The starting design is a three-helix minibinder set against the protein component of ribonuclease P from Planctomycetota.

Target sequence: MTTYKFSKKSRISSKNDFKAIMDYKLFFRNELMTLYMAPKIRAESRFAVSISSKTAPAAVRNRLKRLAREAFRLSRDEIAGDFDYFIIYSARLSKRADSDINPVRGKKSKMSGGRNNQSASNGIKKITLSEVKRGFVTLAEQGRRRFEKEQNK

Starting design: SEEEEAEKYVNIMQDAVQDMLEDRLEERLKGKLSKKERERAIRRMERRYRRAMRRKRREVKRKGGSQEEIFDYLFDYLEQN

The two are predicted to dock like this:
């Protein structure tokens, strides 16, 4: 029977912990977030998440932070346990371009971005736990692979 | 430039620390104050934090200090609050 200790709050809070992550400069981005990671400096892998107040109202930000914390908890078996993880949600999540959604015929036809961005098409309020978890796990795996590559050289 | 990259990095961290301060304050006040009262307290904390950061940035610039000093101050502030 596996004893799972990560149900406790594993929050990064000290200056040294944050400096260690940010100075390590191992980070990857997708349309939802930037993930910073570094080898842990304490006994337990720890987690932090942040989202700028410029991105969304407090209720939306709080929901997104809860989703990130749940994604971390649910991913413990899928991600390396010897890293600290820090998520910063992308400021681009605030972008809602209502003025260009239904252009009048003959006025303009440009649609910025060109590519269908899931975050933009789903709206920030519709981002799901599944999307956050998938994005987080994918980025964490990229970081682990980069780390192992550097260690094996 | 190196100074521009360092400043961009510190700006990102200032926003991150603000959000963490909000979380800590919300947790501390939950169950003690109404939702509206908590929102007001958070706005007061944000104003105080931004004021402190402007003061610190001016001080560091006046003394010819580095972005690292501002970075350290951000997390010292987080630990104290």
């Amino acid at each position: 029977m596996t004893t799972y200790k990560f149900s406790k709050k594993s929050r990064i809070s000290s200056k040294n912990d944050f400096k260690a992550i940010m100075d390590y400069k191992l980070f990857f981005r997708n349309e939802l977030m930037t993930l910073y990671m570094a080898p842990k400096i304490r006994a337990e892998s720890r987690f932090a998440v942040s989202i700028s107040s410029k991105t969304a109202p407090a209720a939306v930000r709080n929901r997104l932070k809860r989703l990130a914390r749940e994604a971390f908890r649910l991913s413990r078996d899928e991600i390396a346990g010897d890293f600290d993880y820090f998520i910063i949600y992308s400021a681009r999540l605030s972008k809602r371009a209502d003025s260009d959604i239904n252009p009048v015929r003959g006025k303009k036809s440009k649609m910025s971005g060109g590519r269908n961005n899931q975050s933009a098409s789903n709206g920030i309020k519709k981002i799901t736990l599944s999307e956050v978890k998938r994005g987080f796990v994918t980025l964490a795996e990229q970081g682990r692979r980069r780390f192992e590559k550097e260690q094996n050289k | 430039s190196e100074e521009e990259e360092a400043e961009k990095y510190v700006n990102i961290m200032q926003d991150a620390v603000q959000d963490m301060l909000e979380d800590r304050l919300e947790e501390r006040l939950k169950g003690k104050l109404s939702k509206k009262e908590r929102e007001r307290a958070i706005r007061r904390m944000e104003r105080r934090y931004r004021r402190a950061m402007r003061r610190k940035r001016r001080e560091v610039k006046r003394k010819g200090g580095s972005q690292e000093e501002i970075f350290d101050y951000l997390f010292d502030y987080l630990e104290q609050n």

Helix 1 lies across the target's F18, M22 and S50, with its acidic D19, E22, D23 and E27 reaching toward the target's R11, R61, K65 and R69. Helix 3 brings F71, F75 and several more acidic residues to the target's K15, F18 and K19. Every structure and every effect on binding described here is computed, not measured.

## Histidine at 71

Is F71→H predicted to hurt binding? No, it is essentially unchanged. F71 rests against the target's K19, while histidine leans on K15 in a shifted pose. Either ring can lie along a lysine's carbon chain, which may explain the tolerance. The starting design remains the working design.

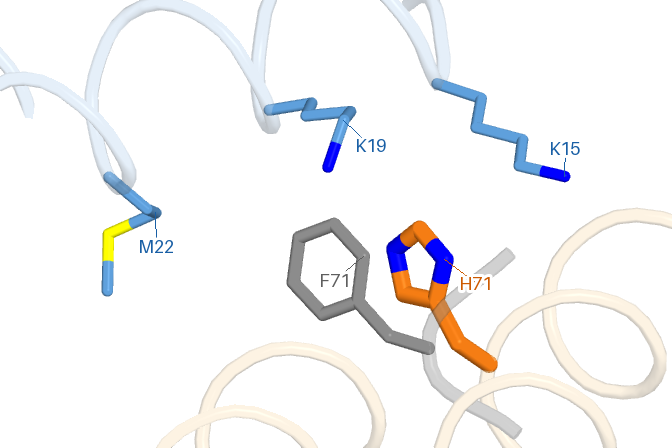
F71→H is shown near the target's K15, K19 and M22, with the old side chain gray, the new one orange and target residues blue. The close-ups each come from a single predicted structure, whose polar contacts are dashed; the text follows the consensus of the predictions, so the two can differ.

## Aspartate at 27

Is the E27→D variant expected to have less affinity than the working design? No, about the same. The shorter acid loses its salt bridge to the target's R11, but the pose shifts and the binder's D23 pairs with R11 instead, perhaps compensating. E27 stays.

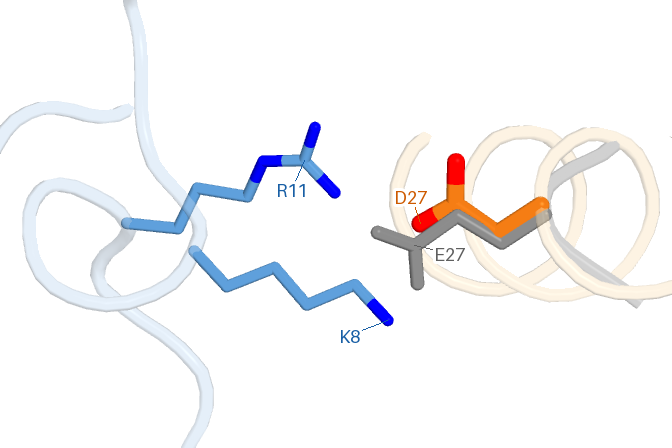
E27→D is shown with the target's K8 and R11, the old binder laid onto the new pose.

## Glutamine at 9

Is predicted binding preserved, improved or reduced after Y9→Q? Improved. Tyrosine hydrogen-bonds to the backbone of the target's M22 and D23, whereas glutamine keeps only the packing against M22. The binder resettles, bringing its I12 onto the target's M22 and F86, and its M13 onto F18. A slimmer side chain may let helix 1 sit better, though similar contacts appeared in the earlier designs without a gain. Y9→Q enters the working design.

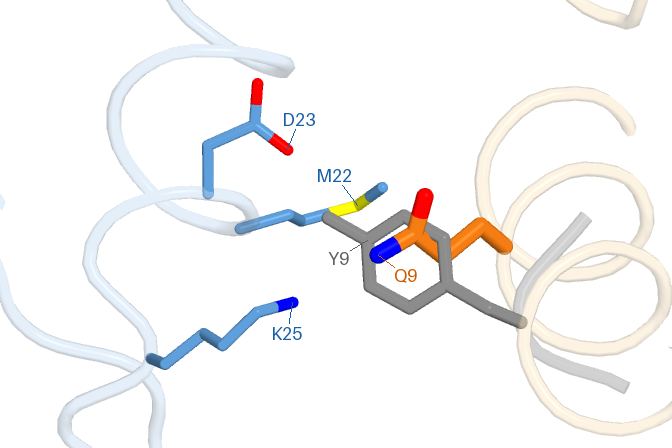
Y9→Q is shown with the target's M22, D23 and K25.

## Glutamate at 19, serine at 68

Does D19→E + E68→S help, hurt or make no difference in the prediction? It hurts badly, and the binder finds no reliable placement. D19 had bonded to the target's I51 backbone and K65, and E68 had paired with the target's K15 and K19. Lengthening one acid or removing the other could be responsible, and neither edit is kept.

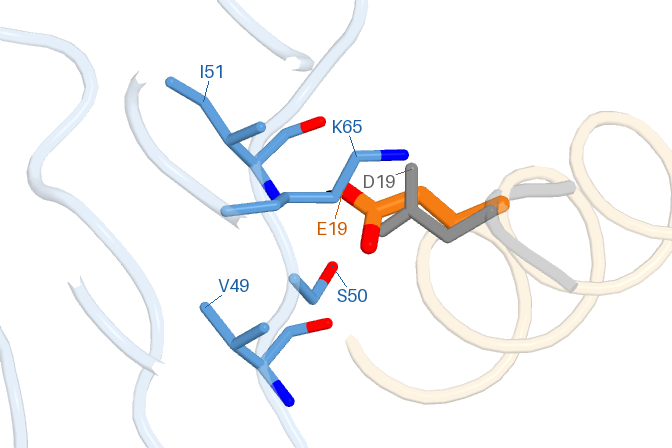
D19→E is shown with the target's V49, S50, I51 and K65.

## Glutamate at 75

Does F75→E hurt modelled binding? Yes, severely, leaving the pose uncertain. F75 nestles against the target's S14, K15 and F18. A carboxylate probably cannot replace that broad nonpolar surface, even with a lysine nearby. F75 stays.

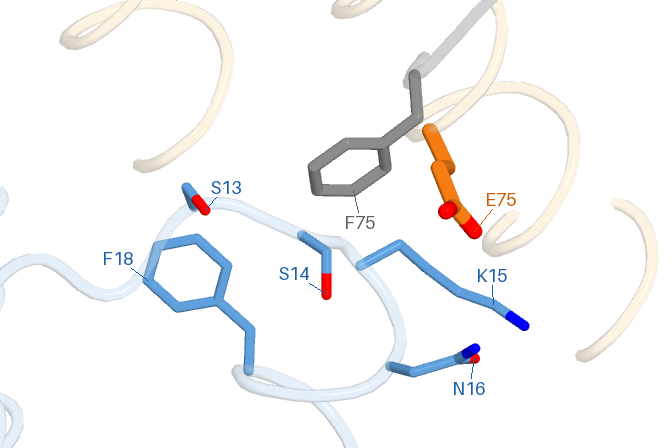
F75→E is shown with the target's S13, S14, K15, N16 and F18.

## Histidine at 71, with Q9 in place

Does the F71→H variant have less predicted affinity than the current working design? No, it retains about the same. F71 now touches the target's K15 and K19. Histidine keeps K15, and the binder's M13 moves against K19. The edit is not adopted.

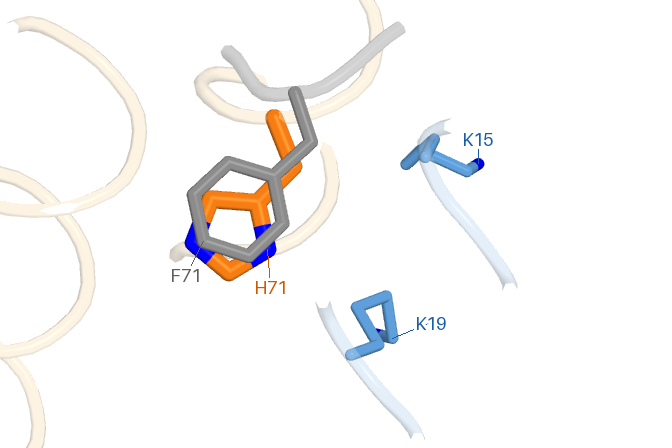
F71→H is shown with the target's K15 and K19.

## Asparagine at 23

Is binding expected to be preserved, improved or reduced after D23→N? Greatly reduced, with no dependable pose. The binder's D23 forms salt bridges with the target's R11, K65 and R69. Asparagine has nearly the same shape, so the negative charge is probably what this basic cluster needs. D23 stays.

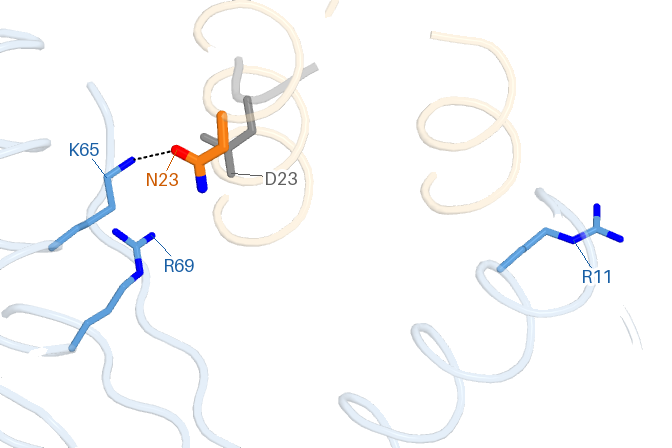
D23→N is shown with the target's R11, K65 and R69.

## Lysine at 68

How does E68→K rate in the prediction? It hurts a great deal. Glutamate pairs with the target's K15 and K19, but lysine finds no lasting partner and is plausibly repelled by them. Helix 1 also loses packing against the target's S13, F18 and F86. E68 stays.

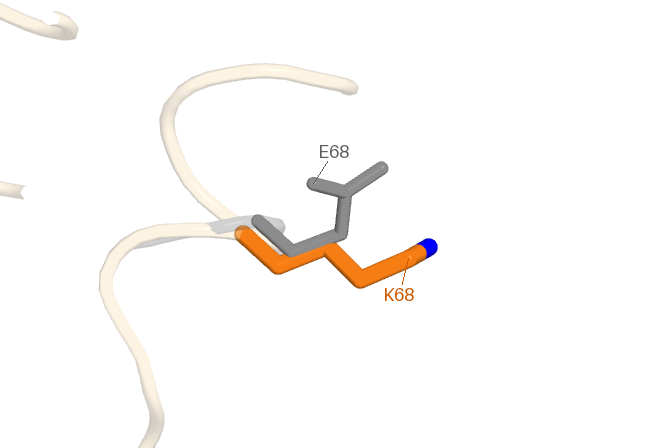
E68→K is shown with the old binder laid onto the new pose and no target residue close enough to draw.

## Tryptophan at 72

Is D72→W predicted to hurt binding? Yes. The salt bridge to the target's K15 gives way to a ring resting on K19. The pose shifts, and although helix 1 gains contacts around the target's S50, the binder's I12 comes off M22 and F86. Those gains apparently do not cover the losses, so D72 stays.

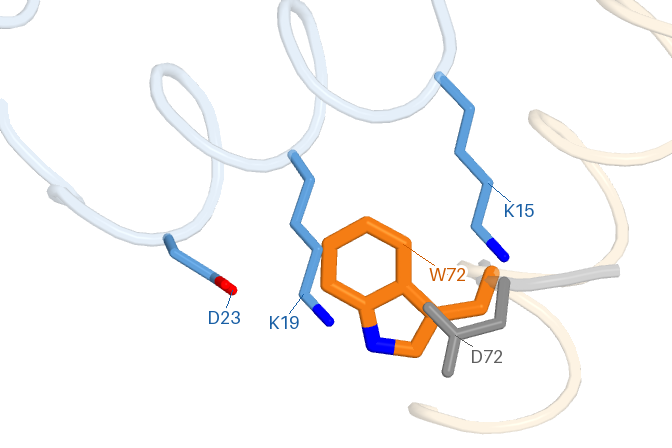
D72→W is shown with the target's K15, K19 and D23, the old binder laid onto the new pose.

## Asparagine at 19

Is the D19→N variant expected to have less affinity than the working design? No, it has much more. Aspartate bonds to the target's I51 backbone and forms a salt bridge with K65. Asparagine keeps the backbone bond, hydrogen-bonds to K65, and adds a hydrogen bond and packing with S50. An amide can both donate and accept hydrogen bonds, and it probably costs less than a charge to bury against this strand. D19→N joins the working design.

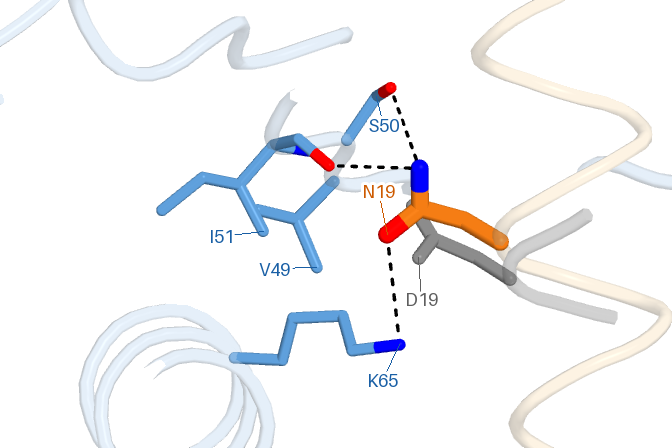
D19→N is shown with the target's V49, S50, I51 and K65.

## Tryptophan at 72, with N19 in place

Is modelled binding preserved, improved or reduced by D72→W on this background? Sharply reduced. The ring now lies against the target's K15, but K15 loses its salt bridges to the binder's positions 72 and 68. Packing seems a poor substitute for charge here, and the edit is dropped.

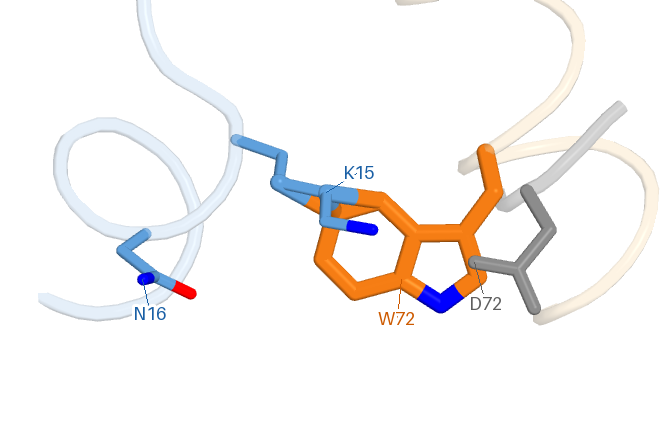
D72→W is shown with the target's K15 and N16.

## Tyrosine at 72

Is D72→Y predicted to help, hurt or be neutral? It hurts, though less than tryptophan on the same background. Tyrosine also trades the salt bridge with the target's K15 for packing, and the binder's E68 lets go of K15 and K19. Both aromatics suggest that this spot prefers a small acid. D72 stays.

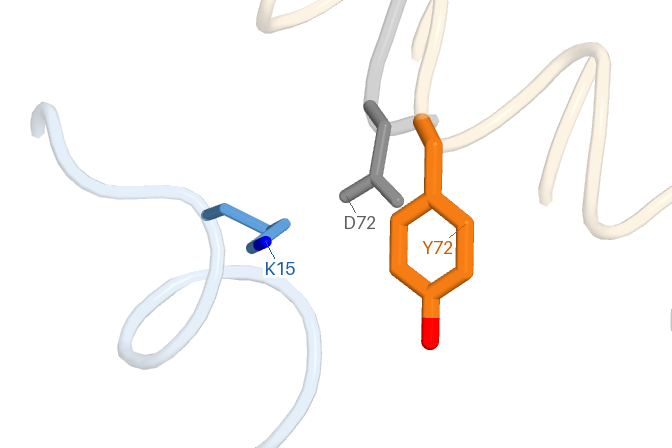
D72→Y is shown with the target's K15.

## Leucine at 75

Does F75→L hurt computed binding? Yes, heavily. Leucine touches the target's K15 and K19 but misses S14 and F18, and the binder's A16 also leaves F18. Being hydrophobic is apparently not enough without phenylalanine's reach and flat face. F75 stays.

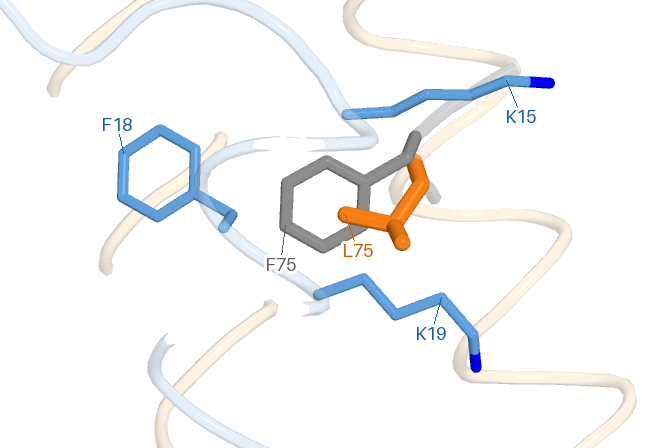
F75→L is shown with the target's K15, F18 and K19, the old binder laid onto the new pose.

## Tyrosine at 71

Does the F71→Y variant have less predicted affinity than the working design? No, about the same. Tyrosine lies against the target's K15 and K19 just as phenylalanine does, and its hydroxyl adds no contact. F71 stays.

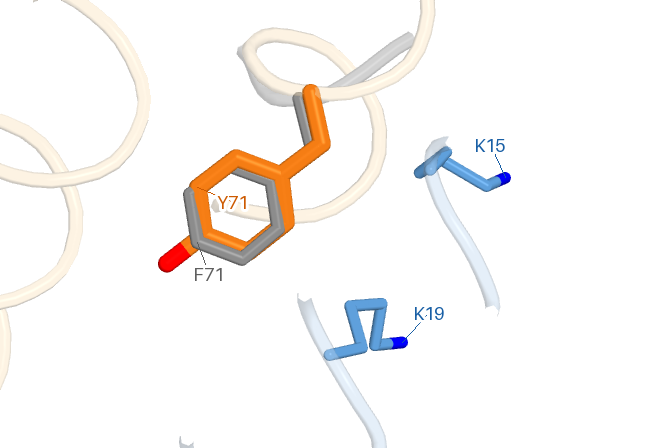
F71→Y is shown with the target's K15 and K19.

## Glutamate at 35, tyrosine at 71

Is predicted binding preserved, improved or reduced after K35→E + F71→Y? Preserved. Position 35, on helix 2, only grazes the target's A59 with either charge, and Y71 repeats the contacts of F71. Since F71→Y alone is neutral, the charge reversal seems to matter little. Neither edit is carried forward.

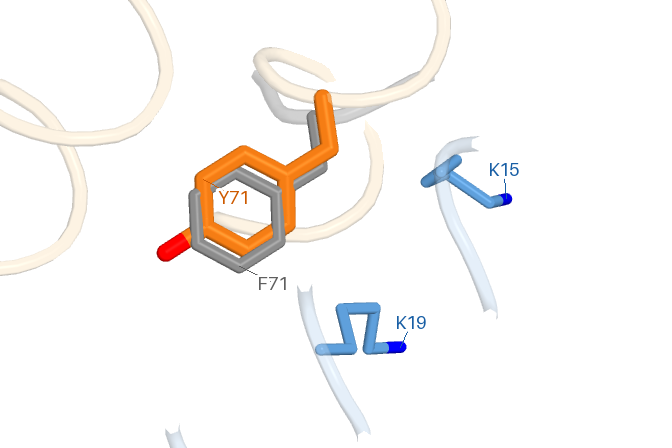
F71→Y is shown with the target's K15 and K19.

## Leucine at 39, tyrosine at 78

How does E39→L + L78→Y rate in the prediction? It helps. E39 on helix 2 hardly reaches the target's A59, whereas leucine settles onto A58 and A59, a small nonpolar patch. The binder's E46 also gains a hydrogen bond to the target's S53. Position 78 merely brushes the target's S13 before and after. The contacts point toward leucine, but neither edit is tested alone, and both enter the working design.

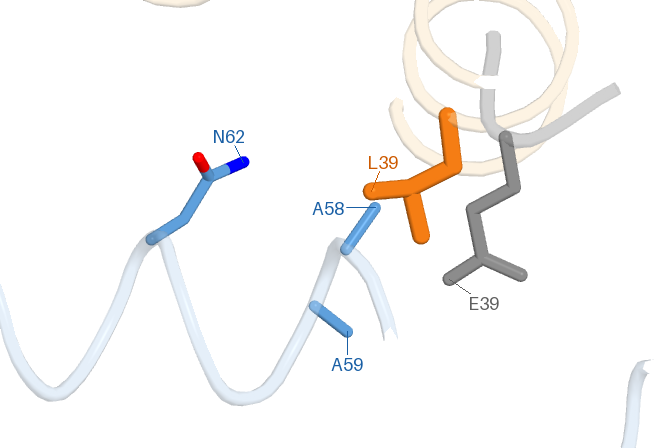
E39→L is shown with the target's A58, A59 and N62.

## Lysine at 22

Is E22→K expected to hurt binding? Yes, greatly, and the binder has no convincing placement. E22 forms salt bridges with the target's R61 and K65, so lysine likely turns attraction into repulsion. E22 stays.

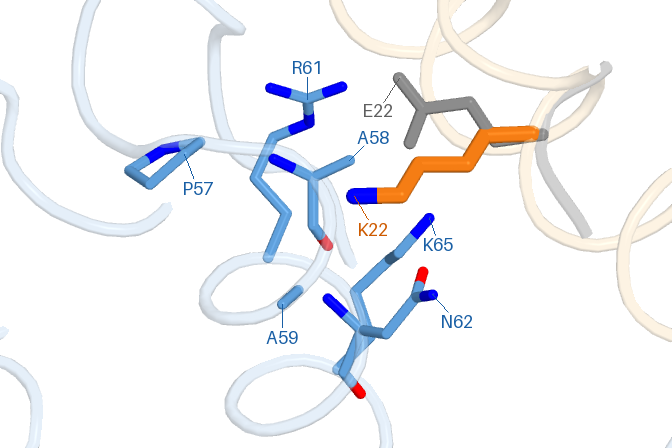
E22→K is shown with the target's A58, A59, R61, N62 and K65, the variant laid onto the earlier design's pose.

## Glutamate at 18, tyrosine at 75

Does the Q18→E + F75→Y variant retain less modelled affinity than the working design? Yes. Position 18 still hydrogen-bonds to the target's S53, though the binder's E46 no longer does. Y75 keeps the target's S14 and K15 and bonds to the S13 backbone, but loses F18. That echoes leucine at 75, although the blame cannot be assigned to one edit. Neither is kept.

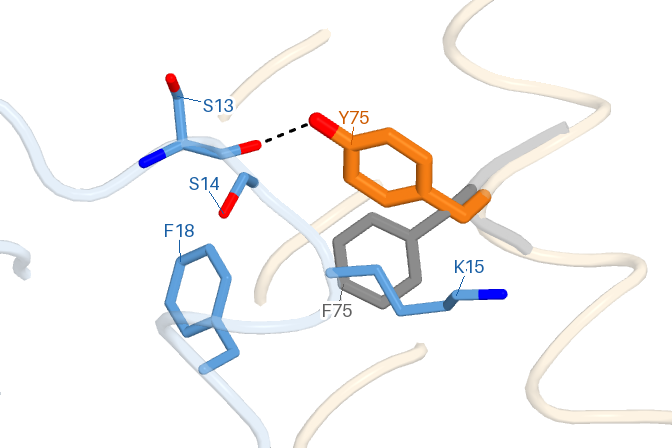
F75→Y is shown with the target's S13, S14, K15 and F18.

## Asparagine at 15

Is predicted binding preserved, improved or reduced after D15→N? Preserved. Both side chains rest against the target's S52 without a salt bridge, so the charge appears dispensable. D15 stays.

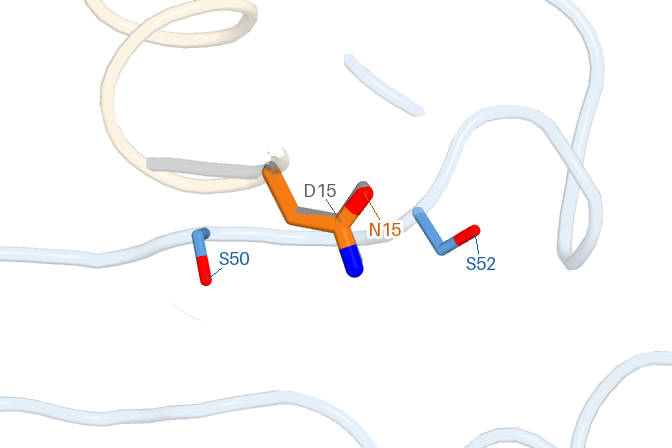
D15→N is shown with the target's S50 and S52.

## What the target wants

The best design carries Y9→Q + D19→N + E39→L + L78→Y. It is predicted to bind far better than the start, with a confidently modelled interface.

Final design: SEEEEAEKQVNIMQDAVQNMLEDRLEERLKGKLSKKERLRAIRRMERRYRRAMRRKRREVKRKGGSQEEIFDYLFDYYEQN

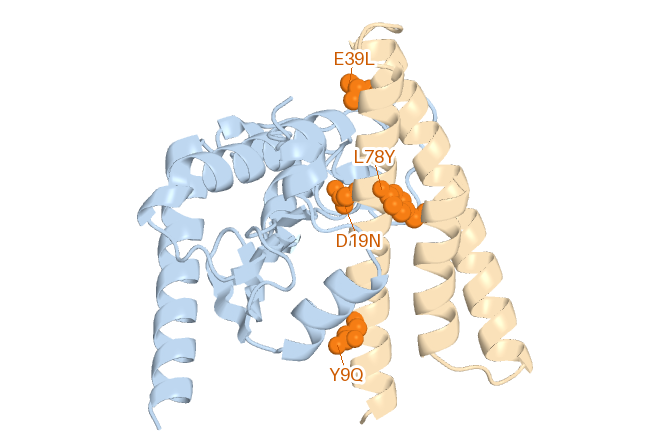
The whole final complex shows the target in pale blue, the binder in pale orange, and side chains that differ from the start as orange spheres.

The predictions favor a nonpolar center bordered by well-placed acids. The binder's I12, M13, A16 and M20 cover the target's patch around F18, M22 and F86, and phenylalanine at 75 meets F18 from helix 3. Acids belong at 22 and 23, facing the target's R61, K65 and R69, and at 72, facing K15. Glutamate is also favored over lysine at 68, although it has no steady contact in the final model.

Acid is not best everywhere: position 19 prefers asparagine, which hydrogen-bonds to the target's S50, I51 and K65. Glutamine is favored over tyrosine at 9, and leucine at 39 is favored when paired with tyrosine at 78. Positions 15, 27, 35 and 71 tolerate the substitutions tried.

The predictions argue against lysine at 22 or 68, neutralizing 23, bulky aromatics at 72, and giving up the phenylalanine at 75.